Nanobody side chains against a nuclear transport factor 2 family protein from Leeia

The target is a nuclear transport factor 2 family protein from Leeia, and the sequence used here may be one domain of it. Proteins of this family share a compact fold in which helices pack against a curved sheet.

Target sequence: MLDTAASPQDIEDAFYHALEHRDLSALTALWADDERAYCILPLGQRLNGLQEIMTGWELLFGQSPDLHIHLHQRTMVQDGQLAVHSVVQLVQVMSQGEQRHWITATNVFLHTERGWRLLAHHASPSVAEPDSSLVLH

The binder is a nanobody of 115 residues, a single antibody domain that reaches its target mainly through three loops, CDR1, CDR2 and CDR3. Both chains are numbered sequentially from their first residue, so the nanobody numbers do not follow an antibody scheme.

Starting nanobody: QVQLQESGGGLVQAGGSLRLSCAVSGISISISGMYWYRQAPGKQRELVAIIRFSGSTLYADSAKGRFTISRDNTKNTVYLQMDNLKPEDTAVYYCNAAFWIEEYWGQGTQVTVSS

In silico complex, binder last:
Amino acid sequence: MLDTAASPQDIEDAFYHALEHRDLSALTALWADDERAYCILPLGQRLNGLQEIMTGWELLFGQSPDLHIHLHQRTMVQDGQLAVHSVVQLVQVMSQGEQRHWITATNVFLHTERGWRLLAHHASPSVAEPDSSLVLH
Amino acid sequence: QVQLQESGGGLVQAGGSLRLSCAVSGISISISGMYWYRQAPGKQRELVAIIRFSGSTLYADSAKGRFTISRDNTKNTVYLQMDNLKPEDTAVYYCNAAFWIEEYWGQGTQVTVSS
């Protein structure tokens, strides 16, 4: 997934795959090595710069339960060297049975010499399930 | 298993001080948002203080200038120093941790301020 021809969507899909598998090495490769990079976790914790981002995710992976992440309602805008995606994440926490979290995210990608890389991840919890994409029986 | 255990509550005269502690196990506070809330009888739980992962702090108006949130990452413990206490500060005080997608609560410690 480090192909210089990979699209922002390819990088995004690899990002969530790395989260599900707690793959720190894969996750590290997906981020731009740029001092402007940042990550805001769903409950407001902010990580600035690649070192904080990777240290933070390493700690999270060491303590997180098994997760399944499903993306919904992906919206994508690209202009020049930047791409911005909006997604709705359904995060299922498997070790606690039926816990589900609806998390909205904005993911920002920068076109670098190595191809597209994640510049920012900003997540926030949703107070309600997304409309119409979910049928209740 | 993640546990948050508050201590340091009790009965104190108005104008006095208390220091609350929240000992955390199972997660690192160094990557968590840490919060103090309080709930007086018959009232909704209200935010008192925040210490963010970065170390920056935020206080409710009722706590500014009197309360100080701090942390010790080596002890994995968060503190609330409460000075110049008033009867209206009487409440159960709760520690809360935001760790990525999950939120954890302590069982609370009673603070009672007599006039």
């Amino acid at each position: 997934m480090l192909d210089t021809a990979a699209s922002p969507q390819d990088i995004e899909d690899a990002f969530y795959h790395a989260l599900e598998h707690r793959d720190l090495s894969a996750l590290t490769a997906l981020w731009a090595d740029d001092e402007r990079a940042y990550c805001i976790l769903p409950l407001g914790q902010r990580l600035n710069g690649l070192q904080e981002i990777m240290t933070g995710w390493e700690l999270l992976f060491g303590q997180s339960p098994d997760l399944h992440i499903h993306l919904h309602q992906r919206t994508m805008v690209q202009d020049g060297q930047l791409a911005v995606h909006s997604v709705v994440q359904l995060v299922q926490v498997m070790s606690q049975g039926e816990q589900r979290h609806w998390i909205t995210a904005t993911n920002v990608f920068l076109h670098t010499e190595r191809g597209w890389r994640l510049l920012a991840h900003h997540a926030s919890p949703s107070v309600a399930e997304p409309d119409s994409s979910l049928v209740l029986h | 298993q993640v546990q948050l255990q508050e201590s340091g509550g009790g009965l104190v005269q108005a104008g006095g001080s208390l220091r609350l502690s929240c000992a955390v196990s199972g997660i690192s506070i160094s990557i968590s948002g840490m919060y103090w809330y309080r709930q007086a009888p018959g009232k909704q739980r209200e935010l008192v203080a925040i210490i963010r992962f970065s170390g920056s702090t935020l206080y409710a108006d009722s706590a500014k200038g009197r309360f100080t949130i701090s942390r010790d990452n080596t002890k994995n413990t968060v503190y609330l120093q409460m000075d110049n206490l008033k009867p209206e500060d009487t409440a159960v005080y709760y520690c809360n941790a935001a760790f990525w997608i999950e939120e954890y609560w302590g069982q609370g410690t009673q603070v009672t301020v007599s006039s």

The site on the target combines a helical stretch (E52, T55, G56, W57, L59, L60, Q63) with strand residues (L41, G44 to L47, L67, V91, Q99, H101, I103) and a short loop (P42, L43). It is largely greasy, with a few polar groups such as Q45, Q63 and H101 among the leucines. In the starting nanobody, I31 of CDR1 sits against the target's G56, L59 and L60, and F53 of CDR2 rests on the target's L47. In CDR3, W100 covers a broad patch that includes the target's L41, P42, W57, L60 and L67, while I101 fits among P42, V91, H101 and I103.

Structures and binding effects alike are computed, the effects by scoring modelled interfaces; nothing here has been measured. Each step makes one change to the best design so far, called the reference.

The first step is F99→Y, in CDR3, and it is predicted to be neutral, so F99 stays. In the reference, F99 lies against the target's L60 and Q63; Y99 keeps L60 but loses the contact with Q63. Tyrosine retains the aromatic ring and adds a hydroxyl, and that similarity probably explains why so little changes.

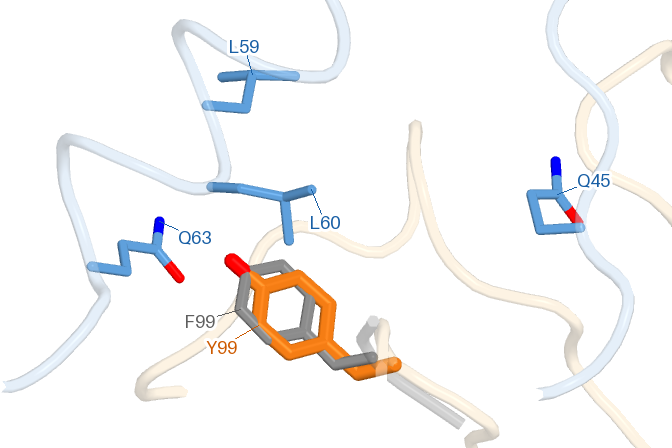
F99→Y in close-up, with the old side chain in gray, the new one in orange and the target's Q45, L59, L60 and Q63 in blue. Only one of the repeated predictions is pictured each time, with dashes for its possible hydrogen bonds; the text follows the consensus of the predictions, so the two can differ.

Next comes S30→R, in CDR1. Predicted affinity rises, and R30 is carried into the reference. S30 makes only slight contact with the target's L59, whereas R30 lies firmly against it, and the neighboring I31 also gains contact with the target's L41. A likely reason is reach: arginine is charged at its tip, but its long carbon chain can cover a leucine that serine is too short to cover.

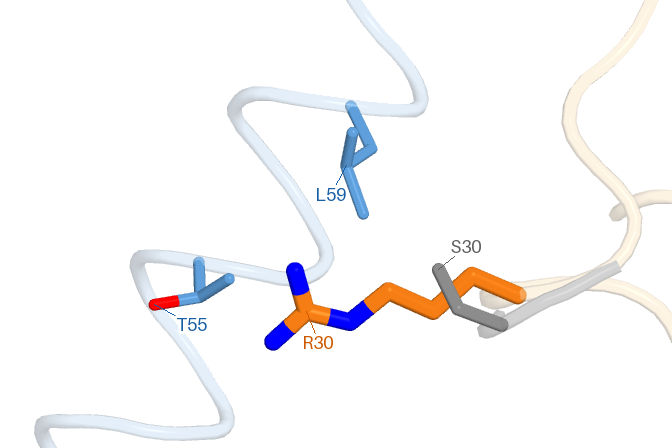
S30→R in close-up, with the target's T55 and L59.

The third step, G33→L, is also in CDR1. It is a much better predicted binder, and L33 joins R30 in the reference. G33 has no side chain and only grazes the target's Q45; L33 packs against both G44 and Q45. Around it, the backbone of I31 gains a hydrogen bond to the target's Q45, and F53 reaches T55 and G56. Leucine probably helps by filling space that glycine leaves empty, though the changes around it may contribute as well.

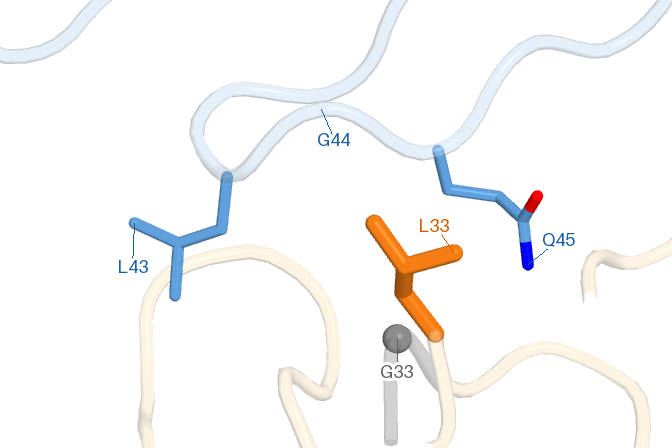
G33→L in close-up, with the target's L43, G44 and Q45.

I27→Q, near the start of CDR1, is predicted to be strongly deleterious, and I27 is kept. The contacts do not account for this, since both side chains touch the target's Q63 only lightly. The swap replaces a greasy side chain with a polar one, so position 27 may need its hydrophobic character for a reason that the listed contacts do not show.

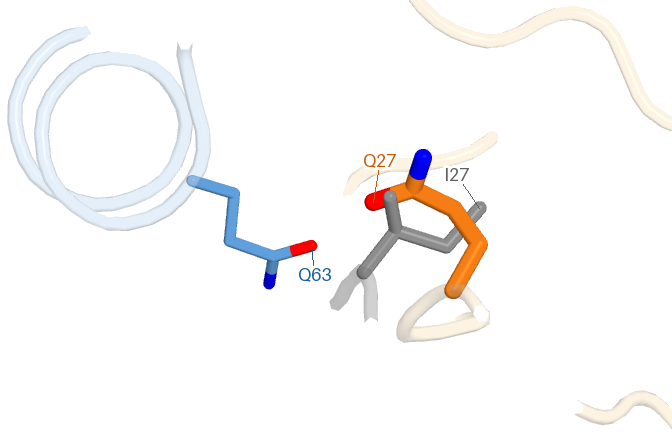
I27→Q in close-up, with the target's Q63.

With I31→N, in the middle of CDR1, predicted affinity falls sharply, and the reference stands. I31 is surrounded by the target's L41, L47, G56, L59 and L60, and its backbone bonds to Q45. N31 keeps only the contact with L59. The backbone hydrogen bonds from S32 and F53 to Q45 disappear too, as does F53's contact with E52, while I101 gains V91. The probable problem is a smaller, polar amide in a pocket lined with leucines.

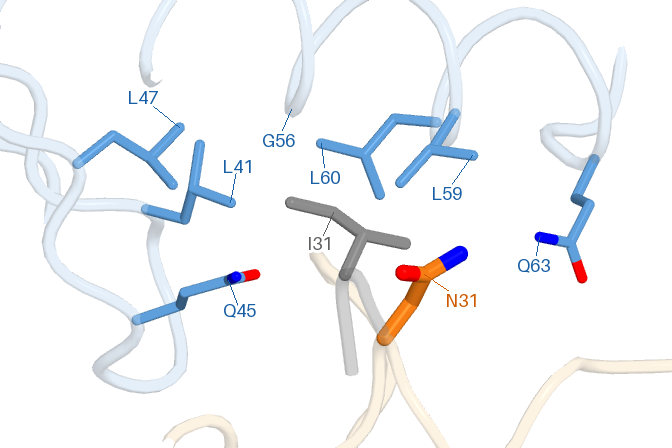
I31→N in close-up, with the target's L41, Q45, L47, G56, L59, L60 and Q63.

I101→V, in CDR3, leaves predicted affinity about where it was, and I101 remains. Valine touches the same target residues as isoleucine: P42, H101 and I103. The backbone hydrogen bond between W100 and the target's L43 is lost in the model, yet the prediction barely responds. Valine is only slightly smaller and just as greasy, which fits the result.

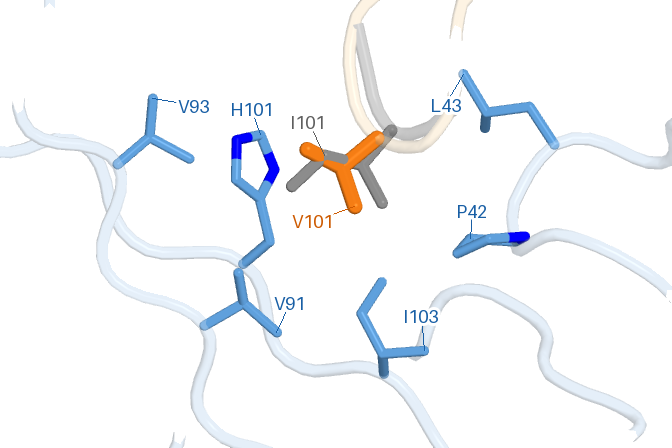
I101→V in close-up, with the target's P42, L43, V91, V93, H101 and I103.

L33→H returns to the CDR1 position filled by leucine. It is a poorer predicted binder, by a clear margin, and is not kept. H33 still packs on the target's Q45 but loses G44. I31 lets go of L47, and the backbones of S32 and F53 lose their hydrogen bonds to Q45. New contacts appear in CDR3: a backbone hydrogen bond from A98 to Q45, W100 against S64 and I101 against V91. They do not make up the difference. Histidine's more polar ring seems a weaker match here than leucine's greasy side chain.

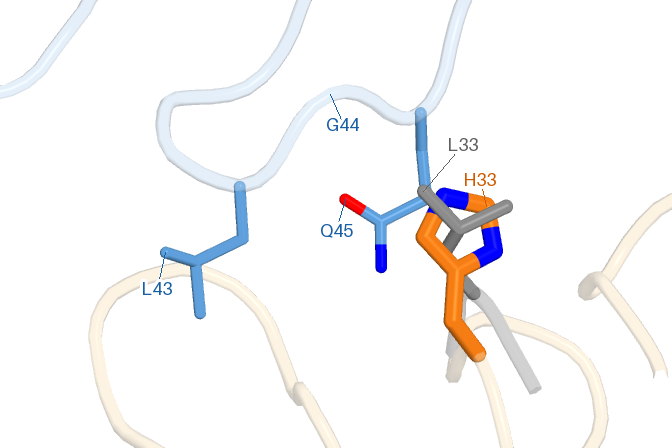
L33→H in close-up, with the target's L43, G44 and Q45.

G26→L, at the edge of CDR1, is predicted to be neutral, and G26 stays in the reference. Both residues only brush the target's Q63, so the larger side chain adds little contact. The position appears to lie at the margin of the interface, where extra greasy bulk is tolerated but gains nothing.

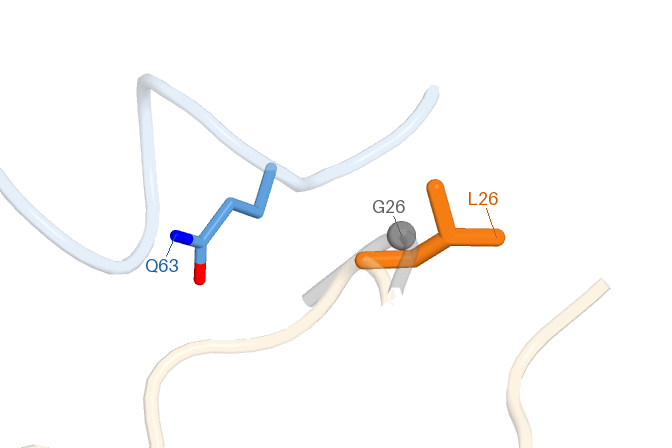
G26→L in close-up, with the target's Q63.

L33→I is expected to make no real difference, so L33 is retained. I33 packs on the target's G44 and Q45 just as L33 does. The two side chains have the same number of carbons and are equally greasy, differing only in where they branch, and the site seems indifferent to that.

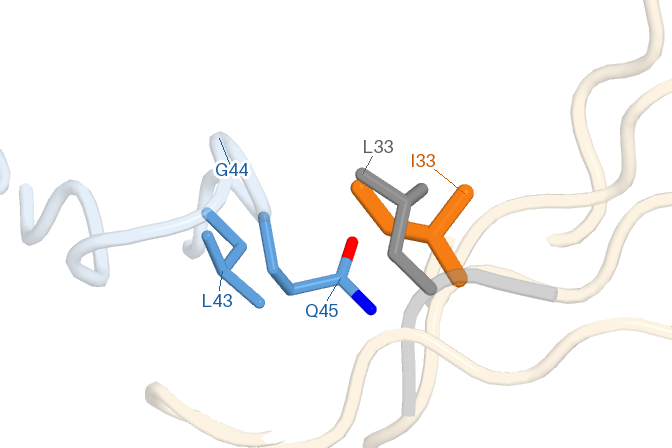
L33→I in close-up, with the target's L43, G44 and Q45.

For Y35→V, at the far end of CDR1, the predicted effect is again close to nil, and Y35 is kept. The tyrosine makes only a marginal contact with the target's L43, and the valine makes no lasting contact with the target at all. With so little at stake in the interface, losing the aromatic ring costs little.

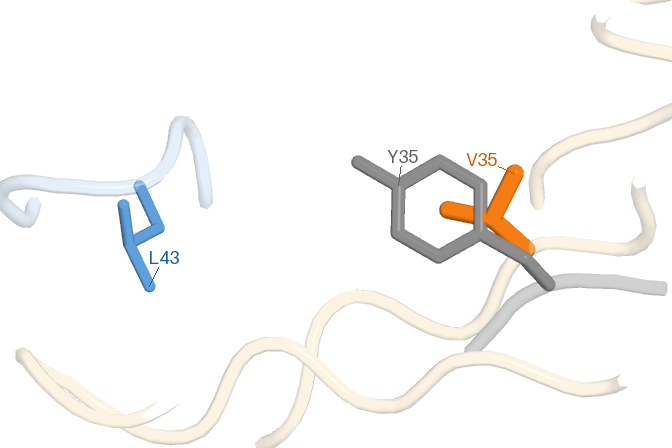
Y35→V in close-up, with the target's L43.

L33→S is expected to hurt badly, and the reference keeps its leucine. S33 barely reaches the target's Q45 and no longer packs on G44. I31 loses L41, and the backbone hydrogen bonds from S32 and F53 to Q45 are gone. Serine is both small and polar, so it probably fails to fill the space or to offer a greasy surface.

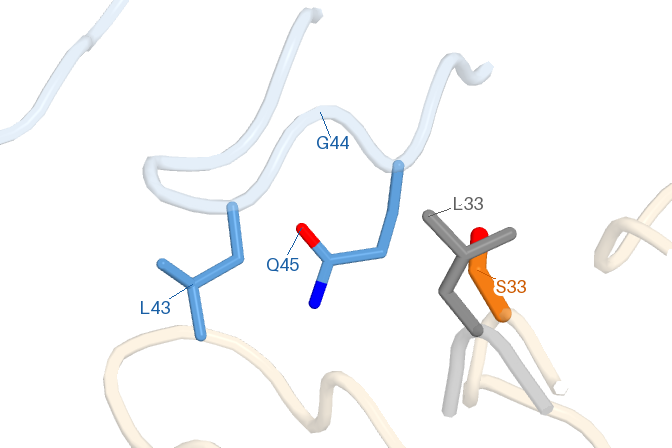
L33→S in close-up, with the target's L43, G44 and Q45.

I31→A is a far poorer predicted binder, and I31 is carried on. A31 touches only the target's L59, giving up L41, L47, G56 and L60 along with the backbone hydrogen bond to Q45. S32 loses its own backbone bond to Q45, and F53 loses E52 and T55, while I101 picks up V91. Alanine is not polar, so the likely fault is size: it is too small to fill the pocket.

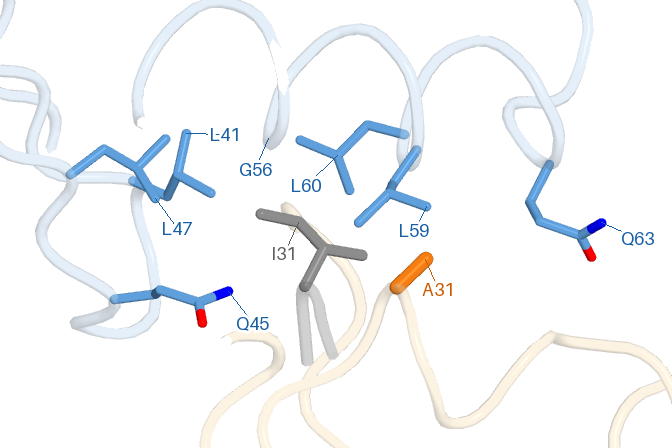
I31→A in close-up, with the target's L41, Q45, L47, G56, L59, L60 and Q63.

I101→N, in CDR3, lowers predicted affinity by a large amount, so I101 stays. N101 still packs on the target's P42 and I103 and forms a hydrogen bond to H101. The CDR3 backbone also gains bonds to Q45, from A98 and W100, but the CDR1 and CDR2 backbone bonds to Q45, from I31, S32 and F53, are all lost. One new polar bond apparently does not repay the loss of a greasy side chain beside P42 and I103.

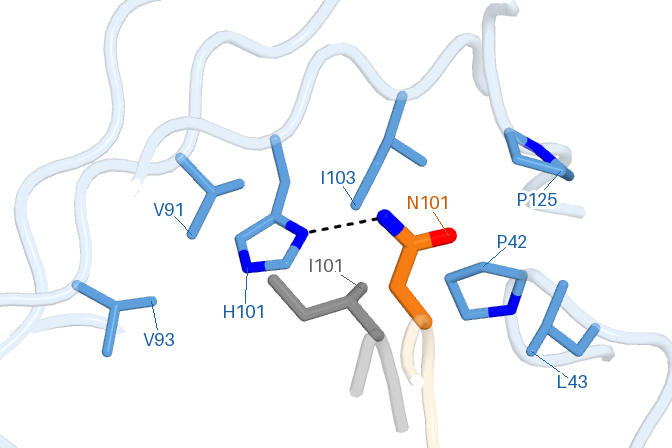
I101→N in close-up, with the target's P42, L43, V91, V93, H101, I103 and P125.

S54→F, in CDR2, is predicted to be strongly deleterious, and S54 is retained. This is so even though the new side chain touches more of the target: S54 only skims E52, while F54 packs on both L47 and E52. Meanwhile I31 loses L41 and L47, and S32 loses its backbone hydrogen bond to Q45. The large ring probably crowds its surroundings and disturbs the better-placed I31.

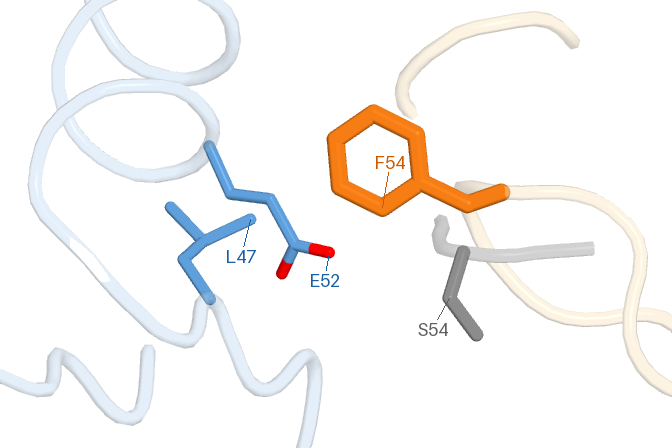
S54→F in close-up, with the target's L47 and E52.

At I27→V, in CDR1, the prediction is essentially unchanged, and I27 remains in place. Both side chains make the same faint contact with the target's Q63. Valine is a little smaller but still greasy, which is consistent with position 27 needing hydrophobic character more than an exact shape.

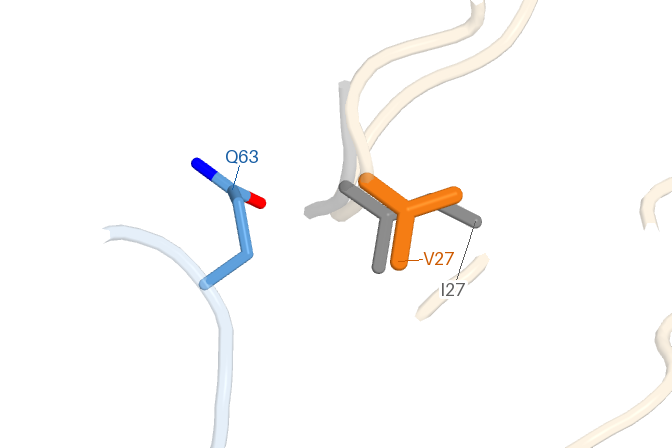
I27→V in close-up, with the target's Q63.

L33→F causes a steep drop in predicted affinity, and L33 holds its place. The direct contacts look intact, since F33 packs on the target's G44 and Q45 as leucine does. The losses are nearby: the backbone hydrogen bonds from I31 and S32 to Q45, and F53's contact with E52. Phenylalanine is greasy too, so the likely trouble is its larger, rigid ring, which may push the neighboring residues out of position.

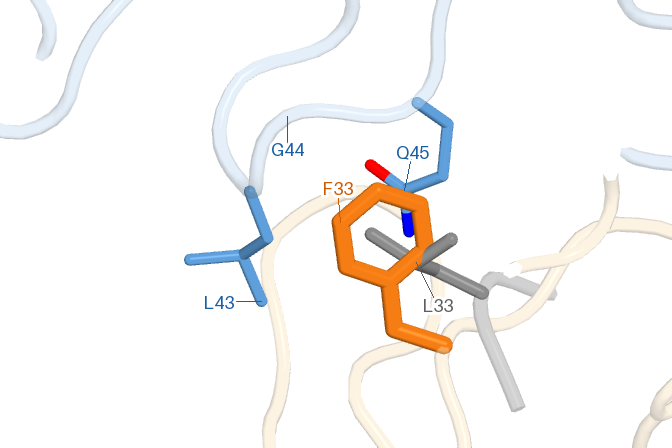
L33→F in close-up, with the target's L43, G44 and Q45.

I101→S, in CDR3, is predicted to be far worse, and I101 stays in the reference. Here the modelling does not settle on a trustworthy placement of the nanobody, so there are no new contacts to interpret. Serine is small and polar where isoleucine is large and greasy, and losing that anchor beside P42, H101 and I103 is a plausible cause.

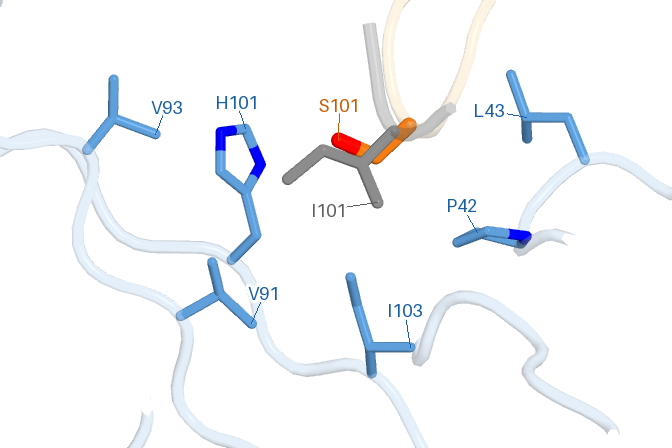
I101→S in close-up, with the target's P42, L43, V91, V93, H101 and I103.

The best design is therefore the starting nanobody with two changes, S30→R and G33→L. It is a much better predicted binder than the start, and its modelled interface is confident.

Best nanobody: QVQLQESGGGLVQAGGSLRLSCAVSGISIRISLMYWYRQAPGKQRELVAIIRFSGSTLYADSAKGRFTISRDNTKNTVYLQMDNLKPEDTAVYYCNAAFWIEEYWGQGTQVTVSS

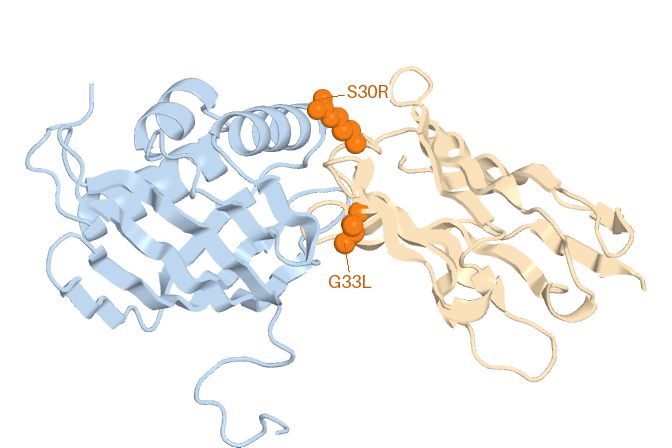
The whole complex, with the target in pale blue, the nanobody in pale orange and the changed side chains, R30 and L33, as orange spheres.

What this target wants, as far as the predictions go, is a well-fitted greasy surface with a few backbone hydrogen bonds at its center. Position 31 calls for a side chain as large and greasy as isoleucine, because it fills the pocket formed by the target's L41, L47, G56, L59 and L60; both alanine and asparagine fall far short. Position 101 favors a branched greasy residue against P42, H101 and I103. Isoleucine and valine serve about equally, while asparagine and serine do not, even when asparagine bonds to H101.

Position 33 favors a medium-sized aliphatic side chain over the target's G44 and Q45. Leucine and isoleucine are equivalent, and glycine, serine, histidine and phenylalanine all do worse, though glycine was compared only with leucine. At position 30, a long side chain that can lie along L59 is favored over serine, but arginine is the only one tried, so its charge and its length cannot be separated. Position 27 should stay greasy, as isoleucine or valine, although the contacts do not reveal why.

Around these positions, the backbones of I31, S32 and F53 all bond to the target's Q45 in the best model. Several of the harmful changes lose some or all of these bonds, so they are worth protecting, though no step tests them alone. F53 and W100 also make broad contacts, but neither was varied, and keeping them is simply the cautious choice. Positions 26, 35 and 99 tolerate the single change tried at each and offer no predicted gain from it.

The things to avoid are polar replacements at the greasy positions 27, 31, 33 and 101, and bulky aromatic rings at 33 and 54. The phenylalanine at position 54 carries the broadest lesson: adding contact with the target is not enough if it disturbs neighbors that already fit well.